Client: The target is a response regulatory domain-containing protein from Nitrospirota.

Target sequence: MKKIKVLIVEEYEGIIQVFRRLLRTAPEIEIVWEARTSMEALMALEALRPDVILFNSPASWRQAMKTWKELKIQAPGTALLVLTGPENPIQVRQAKTLAVTFLAQEEMVRTLVPTIRNLIESSSMEKCSP

Starting binder: MKVEEFLEILAEPVSARELVELLREVIRRFGRRSKGSRRGRSAKRTAESLEKEFGRTDNRDEQKRLLLALVVIVEIDEEEEEEEEQ

Structure prediction before any mutation:
């Protein structure tokens, strides 16, 4: 049975528990780690090799961009899913260069699992060589 | 107030005072829905953790994130109850 490996980055235990409950509805999704900081997530990438990293709302956009750039360097095959969105056109352009997927927190009950599934399906299709 | 209304309000900028008022309303709503089931008790524990974490920070962005998670656990709990009542 193939599992979609998800690494959660979230400092609040209560929010992590909400993620666990949402993802429990999809038996093919496995939470491989619950990192409390971006640094912990970066340190675990080689060992855990997640398919998706789920970030909840970054403290600052500038710091988030630095982290996302480092993740794409260390784990270019790992999809980045962020539970917030860019707030202006400059941020939209910056995020687009890193291929980060955004999901509105207020919609996550309906959309979190389908979005994760779509990210993995899209990645498989993109691996097709000419 | 319906879950969708909470989510709509939280999708826009809100003051610290509004966040506290919304927290109280969500807690009152969730308390009225207590069912005693195993899933309901687990959801209640998660909600209590979120409320405690909300009270420990003064950062508005963190408070909003915690409150959004609280509204989400209420929504999940409501959907699970509807499925059980079929």
């Amino acid at each position: 049975m193939k599992k979609i490996k998800v690494l959660i980055v979230e400092e609040y235990e209560g929010i992590i528990q909400v993620f666990r409950r949402l993802l429990r509805t999809a038996p093919e999704i496995e939470i491989v780690w619950e990192a409390r900081t971006s640094m912990e997530a970066l340190m675990a990438l080689e060992a855990l090799r997640p398919d998706v990293i789920l970030f909840n709302s970054p403290a600052s956009w500038r710091q988030a961009m630095k982290t996302w750039k480092e993740l794409k360097i260390q784990a270019p095959g790992t999809a980045l899913l962020v539970l917030t969105g860019p707030e202006n056109p400059i941020q939209v352009r910056q995020a687009k260069t890193l291929a980060v997927t955004f999901l509105a927190q207020e919609e996550m009950v309906r959309t979190l699992v389908p979005t994760i599934r779509n990210l993995i399906e899209s990645s498989s299709m993109e691996k097709c060589s000419p | 107030m319906k879950v969708e209304e909470f989510l709509e309000i939280l999708a826009e900028p809100v003051s610290a005072r509004e966040l506290v008022e919304l927290l109280r309303e969500v807690i009152r709503r969730f308390g009225r829905r207590s069912k005693g089931s195993r899933r309901g008790r687990s959801a209640k524990r998660t909600a209590e953790s979120l409320e405690k974490e909300f009270g420990r920070t003064d950062n508005r962005d963190e408070q909003k994130r915690l409150l959004l998670a609280l509204v989400v656990i209420v929504e999940i709990d409501e959907e699970e109850e509807e499925e059980e009542e079929q």

Consultant: Every structure and effect here is a prediction, with no binding measurements behind it.

Client: The first step mutates the binder's Arg65 to Glu and Glu79 to Asp. What happens?

Consultant: Predicted binding is much weaker. In helix 4, Arg65 forms a salt bridge with target Glu10 and lies against Tyr12, Ile15, Asn56 and Ser57. The binder now docks differently, with Glu65 paired to target Arg24, while Asp79 loses a faint contact with target Val109. Reversing the charge beside Glu10 is the likelier cause, though the mutations come together.

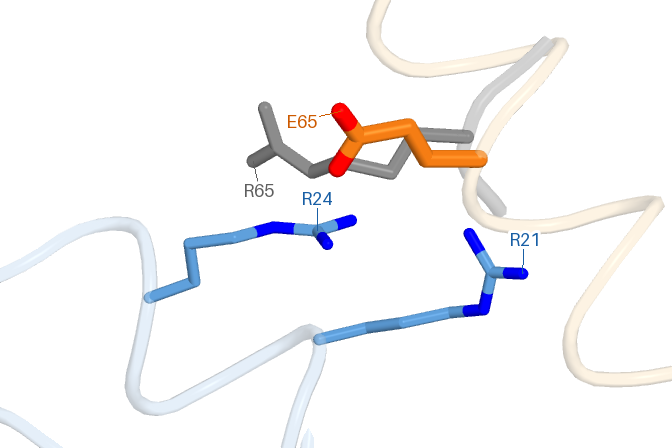
Arg65 to Glu near target Arg21 and Arg24, the old binder overlaid on the new pose, with the old side chain gray, the new orange and target residues blue. Each close-up shows one of several predicted models, with close polar atoms joined by dashes; the discussion ignores those that don't recur across predictions.

Client: What about Leu66 to Phe?

Consultant: That weakens predicted binding. Both side chains rest on target Tyr12 and Ile15, but the binder's hydrogen bonds from Arg39 and Glu53 to target Arg21 and Glu13 disappear. The larger ring may shift the fit, despite some added packing further along helix 4.

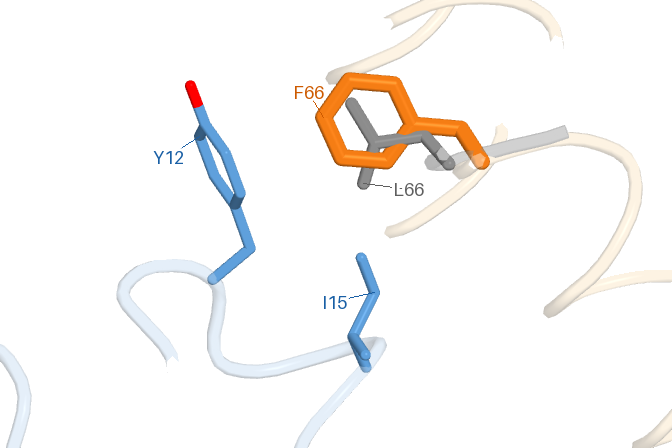
Leu66 to Phe, with target Tyr12 and Ile15.

Client: And Ser49 to Asp with Leu50 to Phe, in helix 3?

Consultant: Predicted binding is weaker. Leu50 covers target Gly14 and Ile15, whereas Phe50 reaches only Gly14. Asp49 also loses serine's slight touch on Gly14, so either mutation could be responsible.

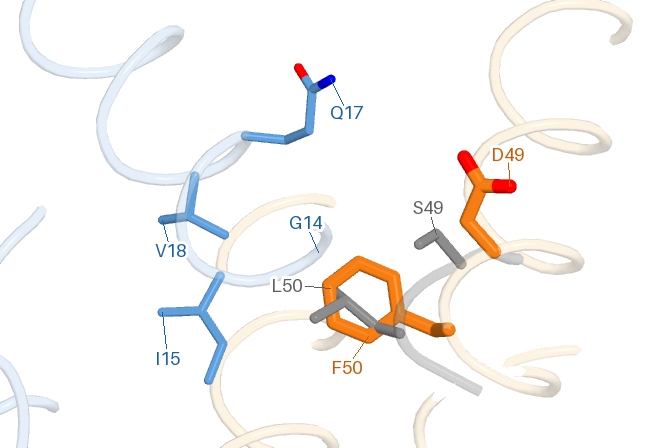
Leu50 to Phe and Ser49 to Asp, with target Gly14, Ile15, Gln17 and Val18.

Client: How do Arg39 to Asp and Glu75 to Met fare?

Consultant: They give stronger predicted binding, and this design becomes the parent. Asp39, in helix 3, keeps the backbone hydrogen bond to target Arg21 and adds a salt bridge to Arg24, which binder Glu80 now also reaches. Met75 offers target Val109 a greasier neighbor than glutamate does. Both changes make chemical sense, but their shares cannot be separated.

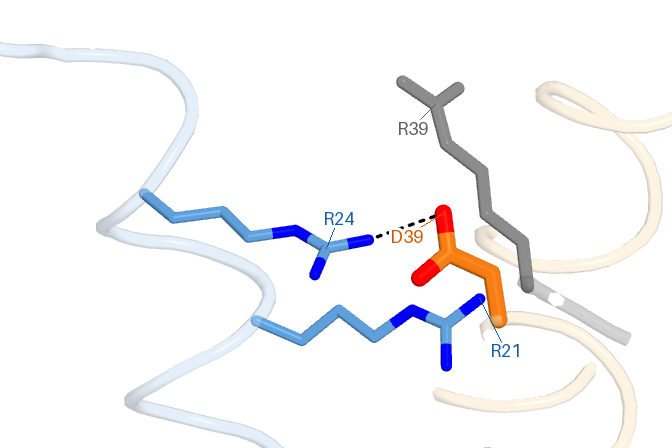
Arg39 to Asp, with target Arg21 and Arg24.

Client: Does Ser49 to His make a difference?

Consultant: Predicted binding is essentially unchanged, so the parent stays. Serine grazes target Gly14, and histidine only brushes Glu13, Gly14 and Gln17. Binder Thr46 gains a hydrogen bond to target Gln17, without evident benefit.

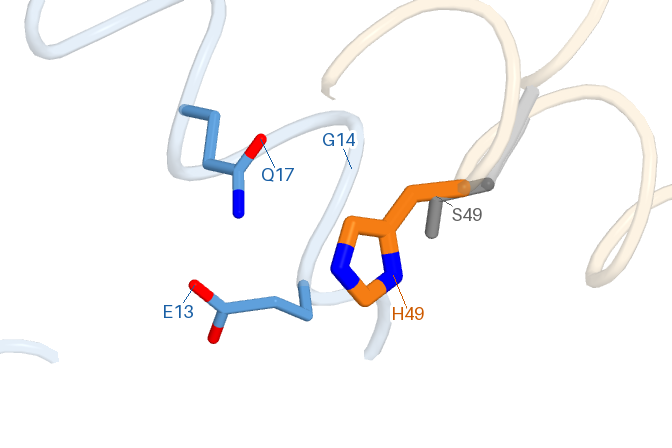
Ser49 to His, with target Glu13, Gly14 and Gln17.

Client: What does Ser42 to Glu do?

Consultant: It makes predicted binding stronger and is carried forward. Serine, in helix 3, hardly reaches target Arg21, while the longer, negative glutamate forms a salt bridge with Arg24. This lone mutation suggests that the arginine patch welcomes acidic partners.

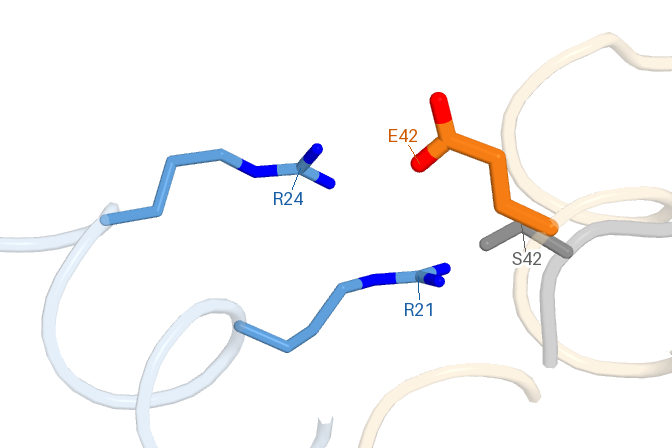
Ser42 to Glu, with target Arg21 and Arg24.

Client: Suppose we take Ala43 to His and Ile73 to Arg.

Consultant: Predicted binding is far weaker, and the binder has no reliable placement. In the parent, Ile73 leans on target Arg21 and Ala43 just skims it. Crowding or charge repulsion there is plausible, but there are no dependable new contacts to check.

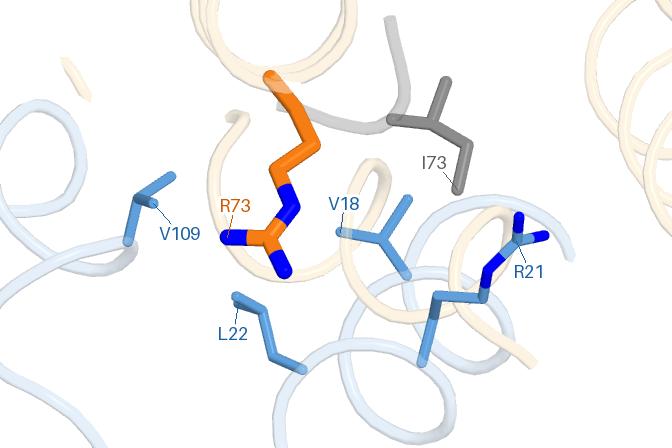
Ile73 to Arg, overlaid on the parent's pose, with target Val18, Arg21, Leu22 and Val109.

Client: And Arg65 to Leu?

Consultant: The result is much weaker predicted binding. Leucine retains only target Ile15, giving up the Glu10 salt bridge, the Tyr12 and Ser57 contacts and a backbone hydrogen bond to Gln105. Together with the glutamate variant, this suggests the site needs arginine's reach and positive charge.

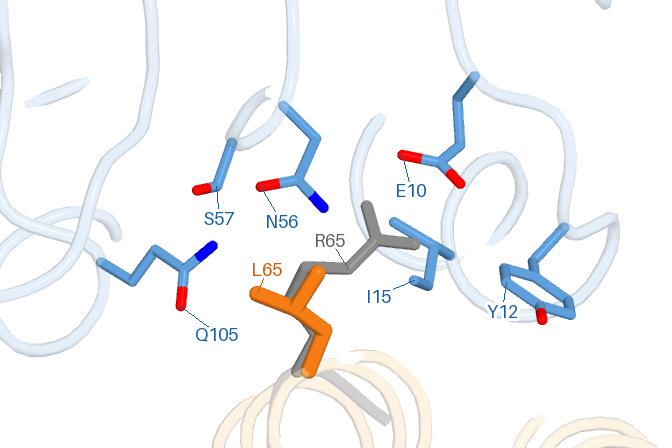
Arg65 to Leu, with target Glu10, Tyr12, Ile15, Asn56, Ser57 and Gln105.

Client: What comes of Leu50 to Tyr?

Consultant: Predicted binding becomes far weaker, with no trustworthy docking. Leucine sits against target Gly14 and Ile15. Glycine lets a neighboring helix approach closely, so there may be too little room for a ring.

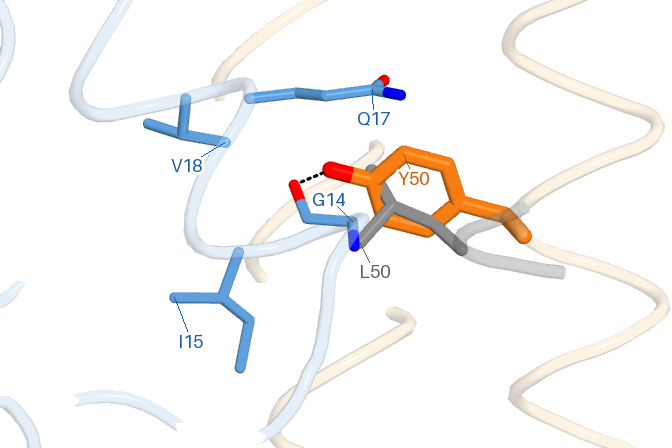
Leu50 to Tyr, with target Gly14, Ile15, Gln17 and Val18.

Client: How about Ala11 to Val, in helix 1?

Consultant: Predicted binding stays about level, and we keep alanine. Either residue touches target Glu106, and the extra methyl groups find no new partner.

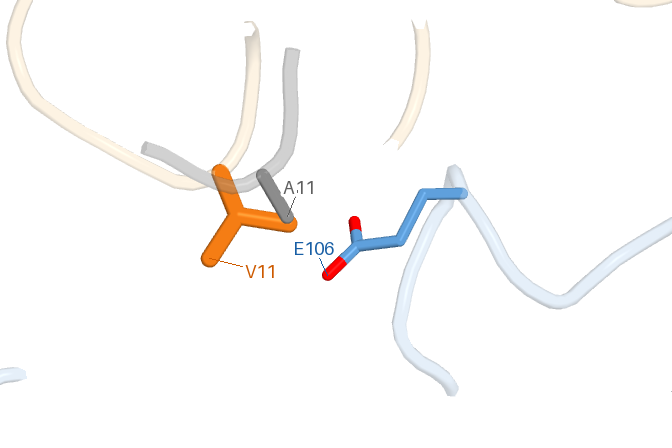
Ala11 to Val, with target Glu106.

Client: What happens with Glu25 to Arg and Leu68 to Ile?

Consultant: Predicted binding is stronger, making this the new parent. Position 25, in helix 2, has no lasting target contact either way, and Ile68 meets target Gln105 and Glu106 just as leucine does. Binder Thr46 gains a hydrogen bond to target Gln17, but that also appears with His49 to no advantage. The contacts leave this gain unexplained.

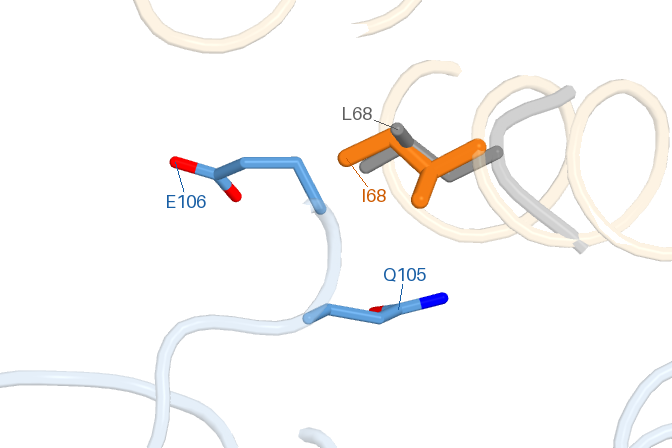
Leu68 to Ile, with target Gln105 and Glu106.

Client: And Ala11 to Asn with Thr57 to Tyr?

Consultant: Much weaker binding is predicted, and the binder's position becomes uncertain. In the parent, Ala11 touches target Glu106, and Thr57, in a loop, grazes target Tyr12. Added polarity at one site or bulk at the other might be the trouble.

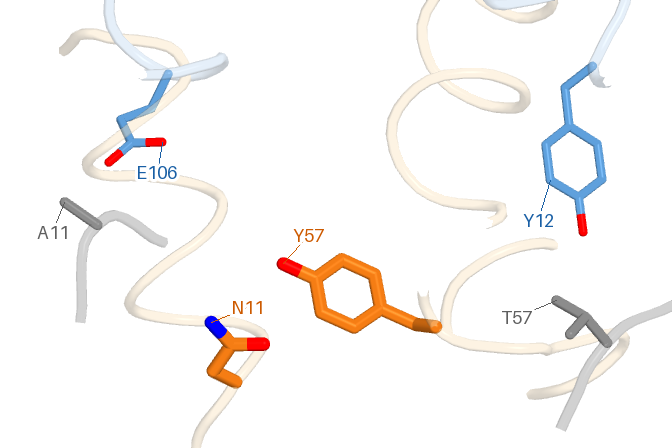
Thr57 to Tyr and Ala11 to Asn, overlaid on the parent's pose, with target Tyr12 and Glu106.

Client: What about Leu7 to Lys and Arg45 to Tyr?

Consultant: Together they leave predicted binding far weaker. Lys7 keeps leucine's contact with target Glu106 and pairs with Glu107, but also approaches the positive Arg110. Tyr45 lies more fully against target Gln17 than arginine does. Meanwhile, binder Ala11 and Met75 lose their contacts, and Glu80 loses target Arg24, which may outweigh the new salt bridge.

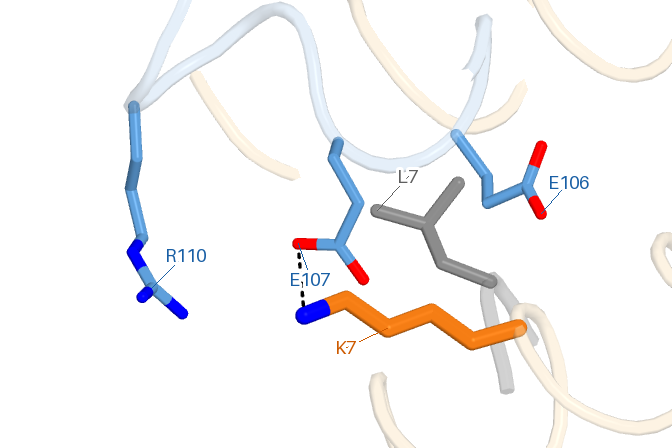
Leu7 to Lys, with target Glu106, Glu107 and Arg110.

Client: How does Leu50 to Ser with Glu62 to Leu turn out?

Consultant: Predicted binding is much weaker, with no credible arrangement of the complex. Serine is probably too small and polar to cover target Gly14 and Ile15, and leucine cannot replace Glu62's side-chain hydrogen bond to target Tyr12. Either loss could matter.

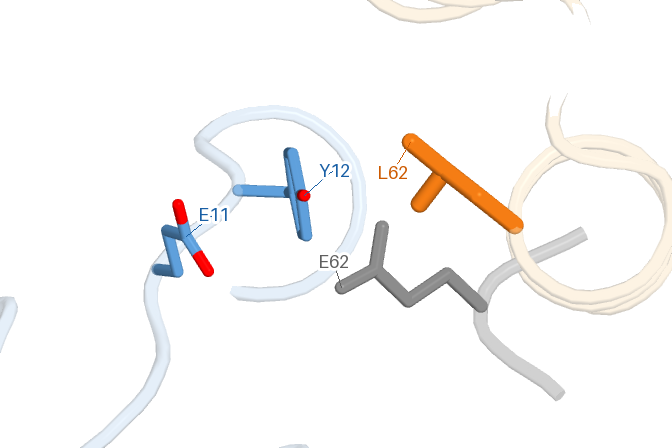
Glu62 to Leu, with target Glu11 and Tyr12.

Client: And Arg45 to Leu with Glu62 to Lys?

Consultant: There is no real change in predicted binding, so the parent stands. Lys62, in helix 4, turns an unfavorable closeness to target Glu11 into a salt bridge and still touches Tyr12, though without the hydrogen bond. Leu45 drifts clear of target Gln17, and binder Glu42, Thr46 and Glu53 each lose a polar interaction. Gains and losses may cancel.

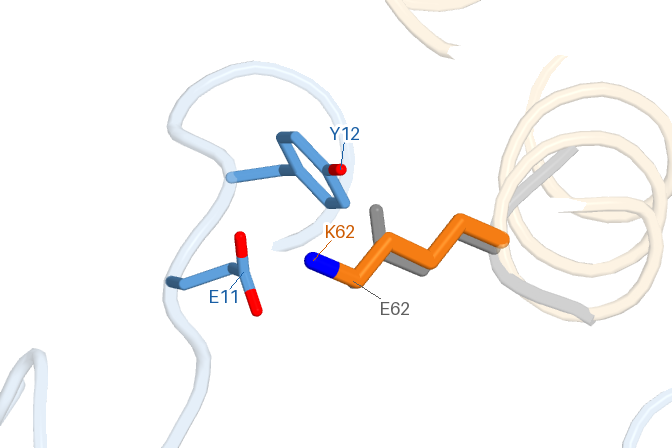
Glu62 to Lys, with target Glu11 and Tyr12.

Client: What follows from Glu42 to Lys and Ile73 to Tyr?

Consultant: Far weaker predicted binding. Tyr73 adds contact with target Val18 and a hydrogen bond to Arg21, but Lys42 forfeits the Arg24 salt bridge, and binder Asp39 loses both target arginines. A positive charge probably suits this patch poorly, although the ring could also disturb it.

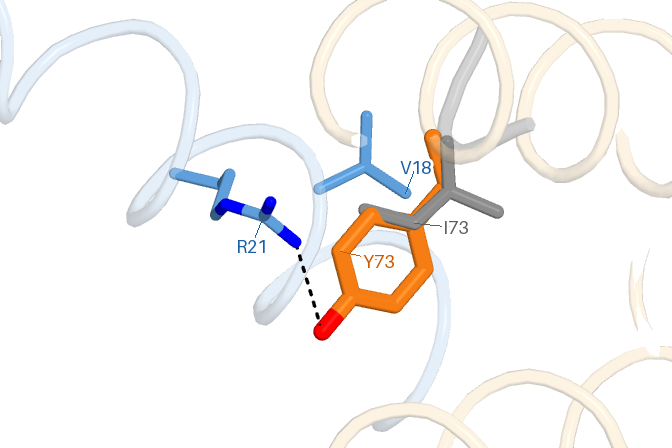
Ile73 to Tyr, with target Val18 and Arg21.

Client: And Leu50 to Trp with Met75 to Tyr?

Consultant: Predicted binding is much weaker, and no convincing complex emerges. Large rings replace the side chains covering target Gly14, Ile15 and Val109. Crowding at position 50 would fit its other aromatic variants, but Tyr75 may contribute.

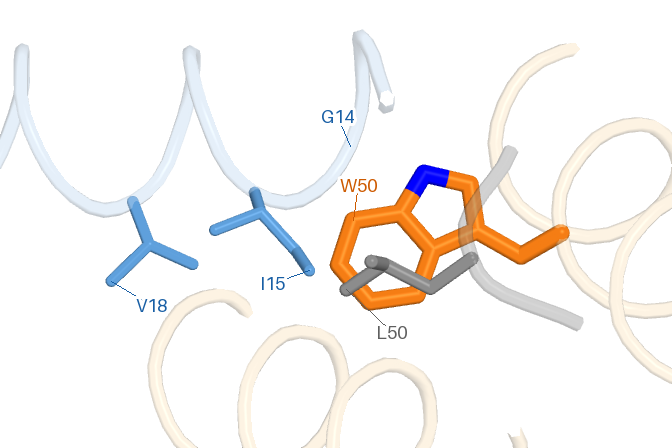
Leu50 to Trp, with target Gly14, Ile15 and Val18.

Client: Which design is best overall?

Consultant: The one carrying Glu25 to Arg, Arg39 to Asp, Ser42 to Glu, Leu68 to Ile and Glu75 to Met. Its predicted binding is much stronger than the starting binder's, and its interface is modelled with confidence.

Final binder: MKVEEFLEILAEPVSARELVELLRRVIRRFGRRSKGSRDGREAKRTAESLEKEFGRTDNRDEQKRLLIALVVIVMIDEEEEEEEEQ

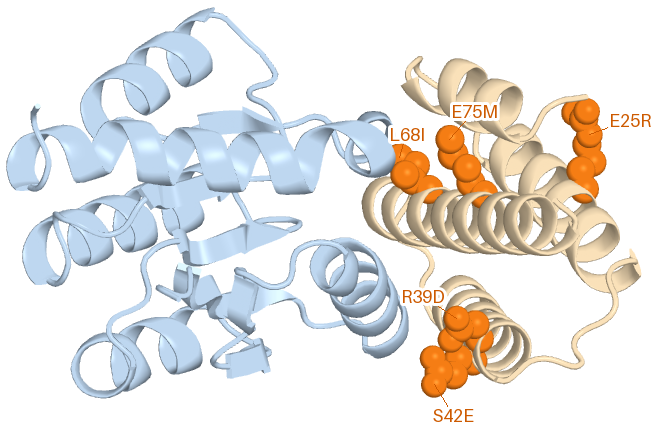
The final complex, with the target pale blue, the binder pale orange and side chains that differ from the start as orange spheres.

Client: So what does this target want from a binder?

Consultant: The predictions favor an aliphatic center flanked by matched charges, mostly on helices 3 and 4. Binder Leu50 and Leu66 cover the target's Tyr12, Gly14 and Ile15. Binder Val72, Ile73, Met75 and Ile76 cover its Val18, Arg21, Leu22, Met108 and Val109, while Leu7, Ala11 and Ile68 adjoin its Glu106.

On one side, the predictions favor arginine at binder position 65, facing target Glu10, with Glu53 hydrogen bonding to the target backbone nearby. On the other, they favor acids at 39, 42 and 80, facing target Arg21 and Arg24.

They argue against replacing Arg65 or putting rings at 50 or 66. From paired mutations, they more tentatively discourage serine at 50, bulky residues at 73, and positive charge at 7 or 42. An extra salt bridge seems worthwhile only when the surrounding contacts survive.